Fitting an antibody Fv to a charged helical face of an ABM domain

How do you cover hydrophobic side chains when charged ones sit right beside them? That is the problem at this mostly helical site on an ABM domain-containing protein from Alphaproteobacteria, where phenylalanine, methionine and leucine lie among basic and acidic residues that are costly to strip of water. All structures and binding effects here are computed estimates, untested by experiment.

Target: MIMRIFQVVTKQGKEEEFGRFFTQKAIPMMKGTKGILQVLPGAPRPESPREFSFVMVWEDLDALKAFAGEDYASPHIDPAEADLVETRSIRHYELAEA

Starting Fv: VH: QVQLQESGPGLVKPSETLSLTCTVSGFSVSIAFWHWVRQAPGKGLEWLGVIYPSGITYYNTPFTSRLTISVDTSKNQFSLKLSSVTAADTAVYYCAREDGFYFDHWGQGTLVTVSS VL: EIVLTQSPDFQSVTPKEKVTITCRASQSVSKFLHWYQQKPDQSPKLLIKHANTLESGIPSRFSGSGSGTDFTLTINSLEAEDAATYYCQQSMIVPYTFGQGTKLEIK

Predicted structure:
Amino acid sequence: MIMRIFQVVTKQGKEEEFGRFFTQKAIPMMKGTKGILQVLPGAPRPESPREFSFVMVWEDLDALKAFAGEDYASPHIDPAEADLVETRSIRHYELAEA
Amino acid sequence: QVQLQESGPGLVKPSETLSLTCTVSGFSVSIAFWHWVRQAPGKGLEWLGVIYPSGITYYNTPFTSRLTISVDTSKNQFSLKLSSVTAADTAVYYCAREDGFYFDHWGQGTLVTVSS
Amino acid sequence: EIVLTQSPDFQSVTPKEKVTITCRASQSVSKFLHWYQQKPDQSPKLLIKHANTLESGIPSRFSGSGSGTDFTLTINSLEAEDAATYYCQQSMIVPYTFGQGTKLEIK
């Protein structure tokens, strides 16, 4: 199982716009994606108002590649997101059992 | 090459259920996001809803009580059922694939007339 | 729900002229706005994606601009085959919505 942690820092003043996209498109899309075992969407805390995240658990690498492509580890900014996103990071881990 | 084709009855009686199927070829129905859009004669395009690969659906607000979108992966098809139809549901119905937040492939459309 | 309002509803134009169609959103859609062309008795065809990116195989006389709430589709040097209805569509949030359409006719 692959843990994928996705983080976004929005551009200054774009928090509300990105927040609508986050709650009304991105979360539905992640919940609708095949091969995700768990989705933990993170909205901003007051001390970090431009930071959004997804913590995801994928069943295997093949499922993740089917969603994100062979270059799944690259932190691409989609052209549609370019006006909203200042920085983006993506990290992958093997899920450890607790 | 991806192709989408709508099929189903062209005439439906009022109060009955409109049922259409979209057959997908050249691509797996299990991978992309699948939509229904309709167009009443002489009118604009109206988004009806989407089914995601997980089976989760989202419907446009006016249709939440009447619309069901489903997928049959063994036939590589997805379907629309609209219950309790009236003459206002007369339209050309399109199926469409969403890739990258836009509709990159459309079916040819099928006219459904609601009439006694 | 995000309402998209196009202008004009209808325009009759001479070949070789520049045509401008606008789309205004009731809330910001960022660059999640797309343009489709629909000829009589045909399915819609994608022209412009993400506000300003030309779809493969579409003539370069088509271009798009804008972000947020105000968007423009431009046809430079209109050709006879461009007689069609044009729709904007937003995909920033569900439910997706379309503009009411702009019908272009050639004189």

H: and L: mark the binder's heavy and light chains, and unprefixed residues belong to the target. Numbering is sequential along each chain.

At the start, CDR-H2 covers P28, M29, K31 and G32, while H:E98, H:F101 and L:Y96 surround K25. The light chain also spans E17, R20, F21 and Q24, plus a second patch at A80, D83 and L84. Each round is built on, and compared with, the best design so far.

Round 1. Introduced together, P to I at position H:53 and Y to F at position L:96 are a predicted setback for binding. H:P53 only grazes G32 and K34, but L:Y96 hydrogen-bonds to K25. The variant cannot be placed confidently, so any explanation is an inference: phenylalanine lacks the hydroxyl for that bond, and removing proline may loosen CDR-H2. The starting design stays.

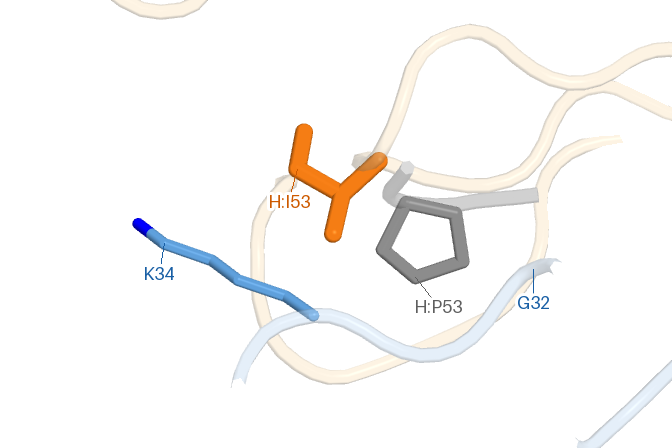
P to I at position H:53 beside G32 and K34, with the old side chain gray, the new one orange and target residues blue. In every panel, a dashed line is a polar contact in that particular model; the text counts only contacts that most of the models share.

Round 2. The short version for I to Y at position H:56 with S to Y at position L:91: much worse predicted binding. H:I56 rests against K31 and G32, and L:S91 just reaches K25. No reliable pose emerges, but both replacements are larger, and a ring at L:91 could crowd the residues around K25. Neither is kept.

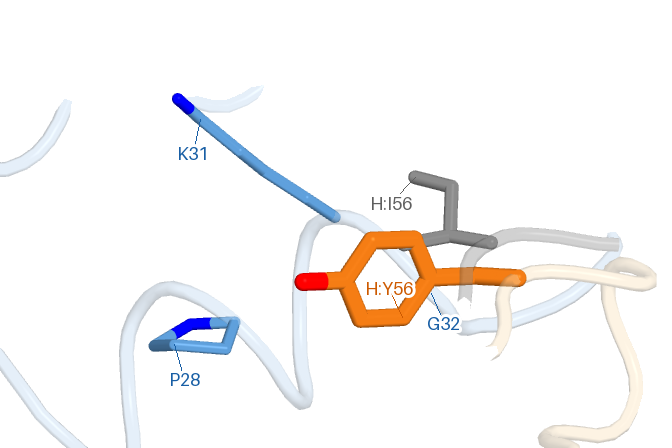
I to Y at position H:56, with P28, K31 and G32.

Round 3. Changing S to T at position H:54 and Y to W at position L:96 seems to hurt modeled binding. H:S54 hydrogen-bonds to the backbone of K31 and G32, a close fit that an extra methyl might disturb. Tryptophan, meanwhile, cannot offer K25 an oxygen as tyrosine does. With the variant's placement uncertain, either could be responsible, and both are dropped.

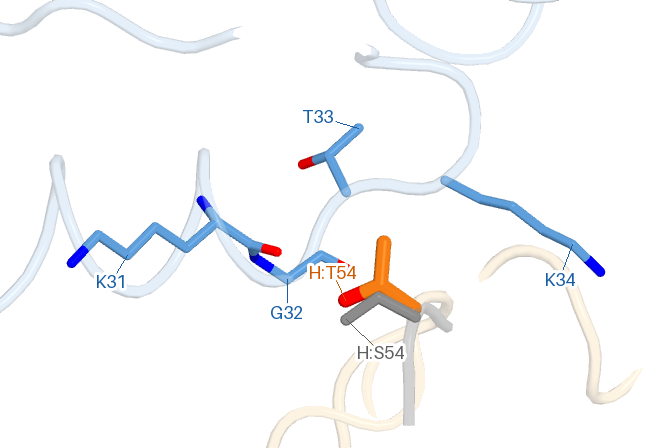
S to T at position H:54, overlaid on the earlier pose beside K31, G32, T33 and K34.

Round 4. The variant with S to D at position L:28 and K to Y at position L:31 is predicted to engage the target far less strongly than the best design so far. L:S28 hydrogen-bonds to E17, so aspartate would plausibly set one negative charge against another. L:K31 lies against A80 and D83, where a ring may fit poorly. There is no dependable pose to check either idea, and the pair is discarded.

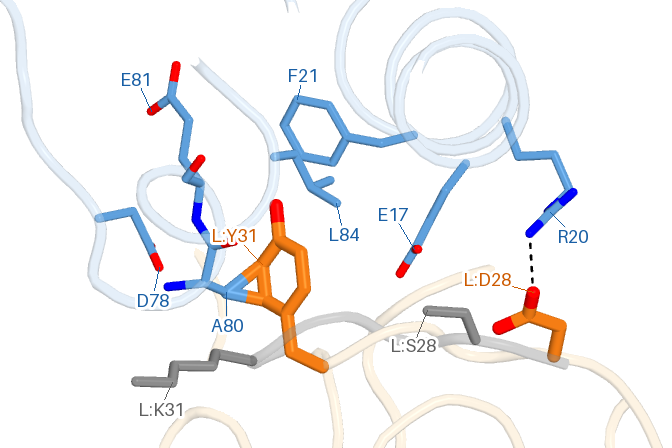
S to D at position L:28 and K to Y at position L:31, with target residues including E17, R20 and A80.

Round 5. Our model suggests that I to M at position L:93 with V to S at position L:94 greatly hinders recognition. L:I93 contacts R20 and Q24, and L:V94 makes a backbone-to-backbone hydrogen bond with Q24. Serine has the same backbone groups, so perhaps the original beta-branched side chains help hold CDR-L3 in shape. The new contacts are unresolved, and the starting design remains.

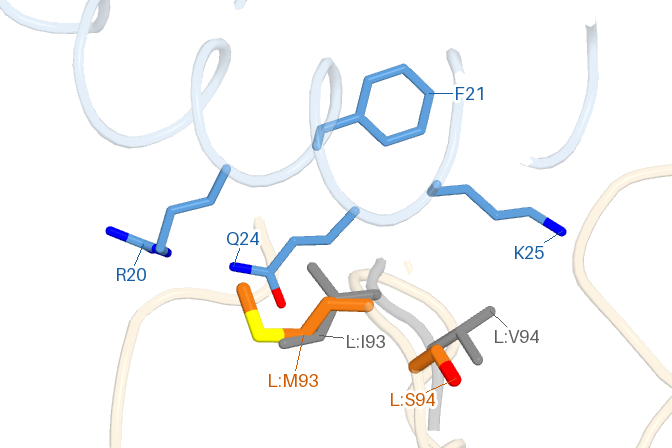
I to M at position L:93 and V to S at position L:94, overlaid on the earlier pose near R20, F21, Q24 and K25.

Round 6. Introduced together, I to G at position H:31 and P to T at position L:95 are a large predicted improvement for binding. Neither position holds a steady target contact before or after, so contacts do not explain the gain. Adding glycine and removing proline both give the backbone more freedom, which might let CDR-H1 or CDR-L3 settle better. Both substitutions carry forward.

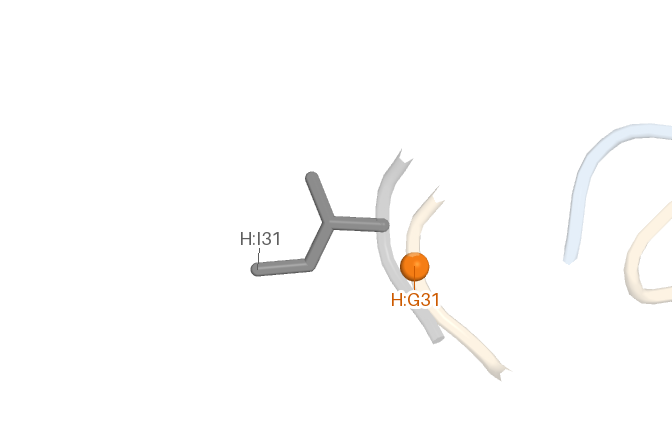
I to G at position H:31, with no target residue near enough to show.

Round 7. The short version for Y to H at position H:58 with H to E at position L:50: expect much worse binding. H:Y58 leans on P28 and L:H50 on A80. The variant has no trustworthy pose, but a smaller ring may cover the proline less well, and glutamate brings negative charge toward D78. The round 6 design stays.

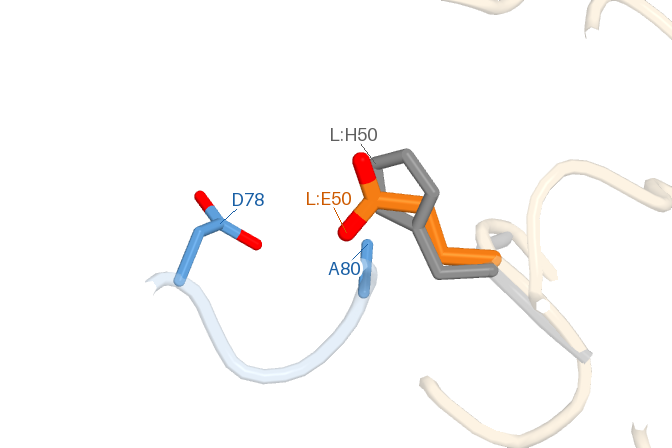
H to E at position L:50, overlaid on the earlier pose beside D78 and A80.

Round 8. Combining I to H at position H:56, Y to K at position H:58, G to D at position H:100 and S to F at position L:30 seems to hurt badly in the model. Beforehand, H:I56 touches K31, H:Y58 touches P28, the H:G100 backbone hydrogen-bonds to K25, and L:S30 sits against L84. Lost CDR-H2 packing, a strained CDR-H3 or crowding near L84 could each contribute, but the complex is too uncertain to say. None is retained.

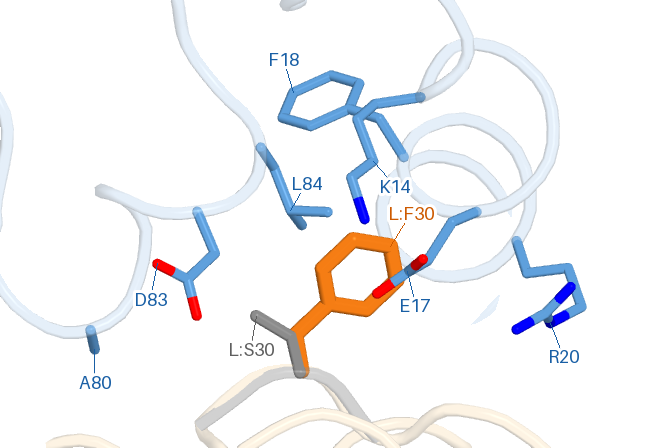
S to F at position L:30, overlaid on the earlier pose among residues including E17, D83 and L84.

Round 9. The variant with S to Y at position H:30, F to H at position H:33, Q to E at position L:27 and K to L at position L:31 is predicted to engage the target more strongly than the best design so far. Where serine only brushes K34, H:Y30 packs against it and hydrogen-bonds to it. L:E27 turns a marginal contact with R20 into a salt bridge, while H:H33 and L:L31 preserve packing on M29 and D83, respectively. Elsewhere, H:Y52 gains a hydrogen bond to K25, H:Y58 gains one to the P28 backbone, and H:I56 picks up G32. H:Y52 also loses its P28 contact, and H:G100 its bond to K25. Better pairing with the target's basic residues is a reasonable reading, though no single substitution can claim the gain. All four carry forward.

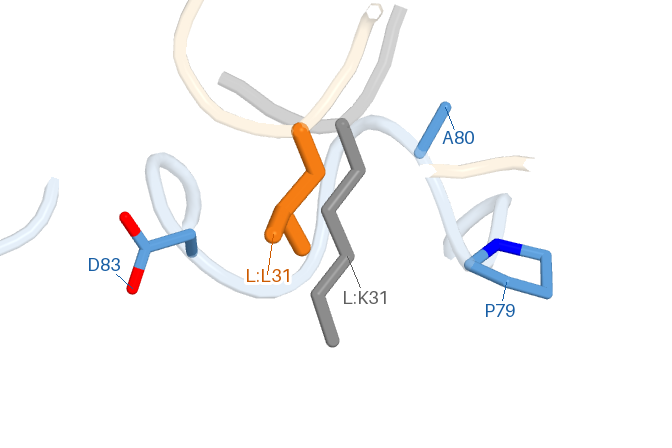
K to L at position L:31, with P79, A80 and D83.

Round 10. Our model suggests that Y to W at position H:58, S to R at position L:30, S to T at position L:91 and Y to N at position L:96 together severely hinder recognition. The two tyrosines each supply packing and a hydrogen bond, H:Y58 to P28 and L:Y96 to K25. Tryptophan lacks the hydroxyl, and asparagine may fall short of the lysine. The other substitutions add bulk beside L84 and K25. Without a convincing pose the cause stays open, and the round 9 design stands.

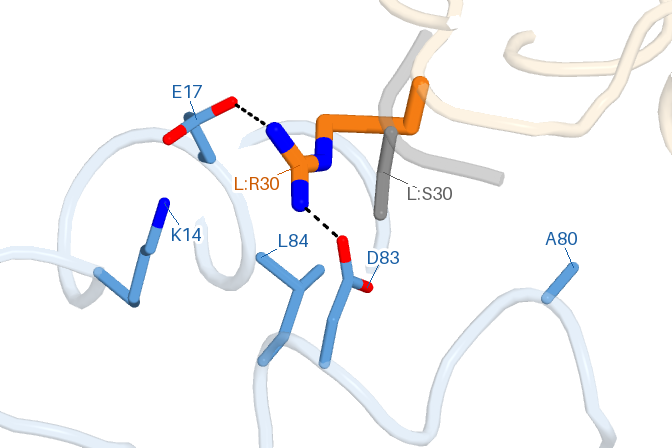
S to R at position L:30, with K14, E17, A80, D83 and L84.

Round 11. Introduced together, Y to L at position H:52, Y to F at position H:58, F to G at position H:101 and E to Q at position L:27 are a major predicted setback. They remove the hydroxyls available to K25 and the P28 backbone, the ring lying against F21 and K25, and the charge paired with R20. Those losses probably add up, although the model settles on no clear arrangement. All are discarded.

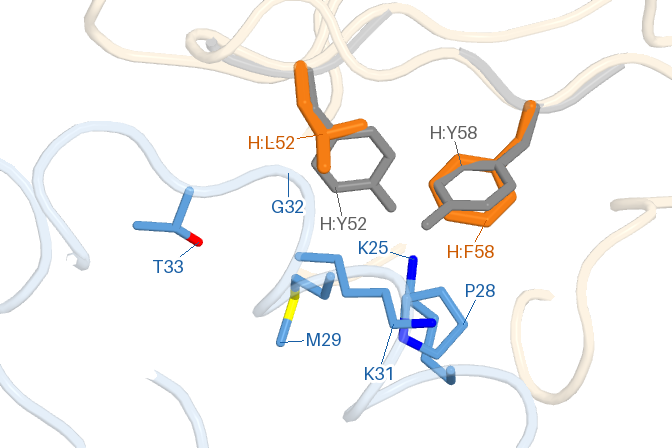
Y to L at position H:52 and Y to F at position H:58, overlaid on the earlier pose near K25, P28, M29 and G32.

Round 12. The short version for Y to G at position H:30, S to D at position H:54, I to Y at position H:56 and I to K at position L:93: much weaker computed binding. Glycine gives up the side chain that meets K34. Aspartate cannot donate a side-chain hydrogen bond to the K31 and G32 backbone as serine can, and replacing the isoleucines may upset packing there and at Q24. These remain guesses, since the new pose is unreliable. Nothing carries forward.

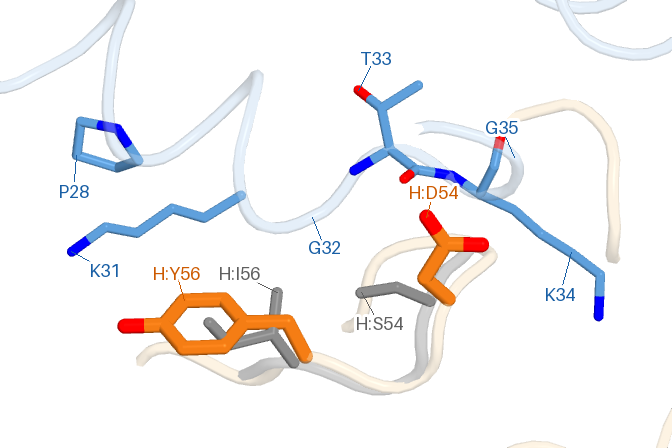
S to D at position H:54 and I to Y at position H:56, overlaid on the earlier pose near P28, K31, G32 and K34.

Round 13. Changing E to Q at position L:27 and S to F at position L:30 seems to hurt modeled binding greatly. Neutral glutamine cannot keep the R20 salt bridge, and phenylalanine may be too large for serine's place against L84. Crowding would also fit rounds 8 and 10, but L:30 never changes alone and this variant also lacks a firm placement. Both are dropped.

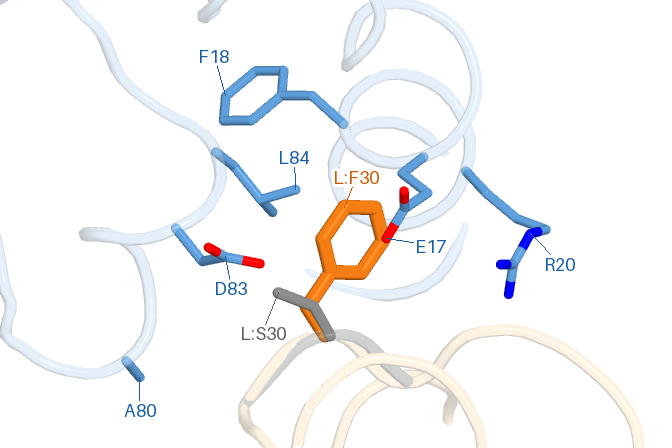
S to F at position L:30, overlaid on the earlier pose near E17, F18, R20 and L84.

Round 14. The variant with Y to S at position H:52 and M to F at position L:92 is predicted to engage the target far less strongly than the best design so far. H:S52 still touches G32 and hydrogen-bonds to its backbone, but loses K25 and M29. The hydrogen bonds from H:Y30 to K34 and H:Y58 to P28 also disappear. L:F92 keeps E17 and F21 and adds R20, so the heavy-chain losses look the likelier cause. Neither substitution is kept.

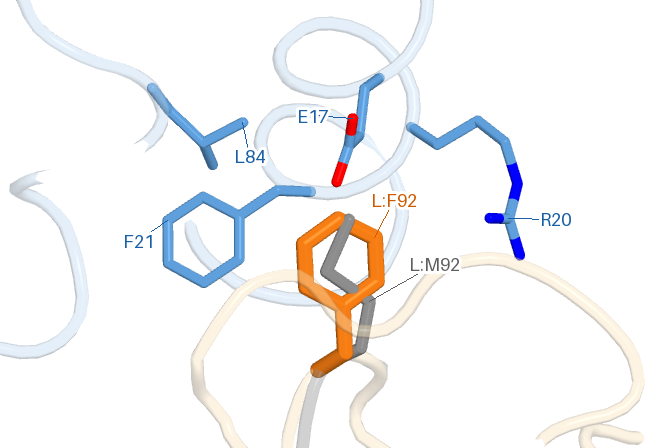
M to F at position L:92, with E17, R20, F21 and L84.

Round 15. Our model suggests that Y to R at position H:30 with F to M at position L:32 leaves recognition about the same. L:M32 covers F21 and A80 as phenylalanine does. H:R30 has no steady target contact, H:Y52 loses its hydrogen bond to K25, and L:Y96 loses its packing there. These contacts may be dispensable, or their loss may be offset in a way the contacts do not reveal. The pair is not adopted.

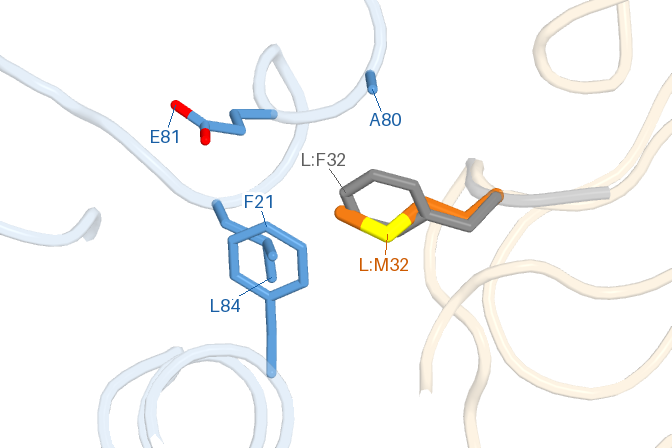
F to M at position L:32, with F21, A80, E81 and L84.

The overall best is the round 9 design, which includes both round 6 substitutions. It has a confidently modeled interface and is predicted to bind far better than the start.

Final Fv: VH: QVQLQESGPGLVKPSETLSLTCTVSGFSVYGAHWHWVRQAPGKGLEWLGVIYPSGITYYNTPFTSRLTISVDTSKNQFSLKLSSVTAADTAVYYCAREDGFYFDHWGQGTLVTVSS VL: EIVLTQSPDFQSVTPKEKVTITCRASESVSLFLHWYQQKPDQSPKLLIKHANTLESGIPSRFSGSGSGTDFTLTINSLEAEDAATYYCQQSMIVTYTFGQGTKLEIK

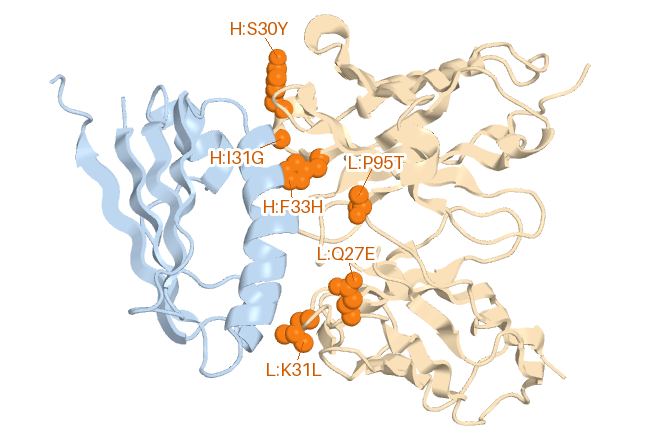
The whole final complex, with the target pale blue, the binder pale orange and side chains that differ from the start as orange spheres.

So what does this target want? The predictions favor an acid and aromatic rings around K25 (H:E98, H:Y52, H:F101 and L:Y96) and an acid at L:27 facing R20. Along P28 to G32, they favor tyrosines at H:52 and H:58, a small hydrogen-bond donor at H:54 and a branched aliphatic residue at H:56. F21 takes hydrophobic cover from H:F101, L:M92 and L:32, while L:I93 and L:V94 hold Q24. There appears to be latitude at H:30, H:33 and L:32, and the noncontacting pair H:G31 and L:T95 is strongly favored together.

The predictions argue against acids facing E17 or D78, bulk at L:30 or L:91, and stripping rings or hydroxyls from the residues around K25 and P28. Every round changes several residues, so treat each single-position preference as an inference.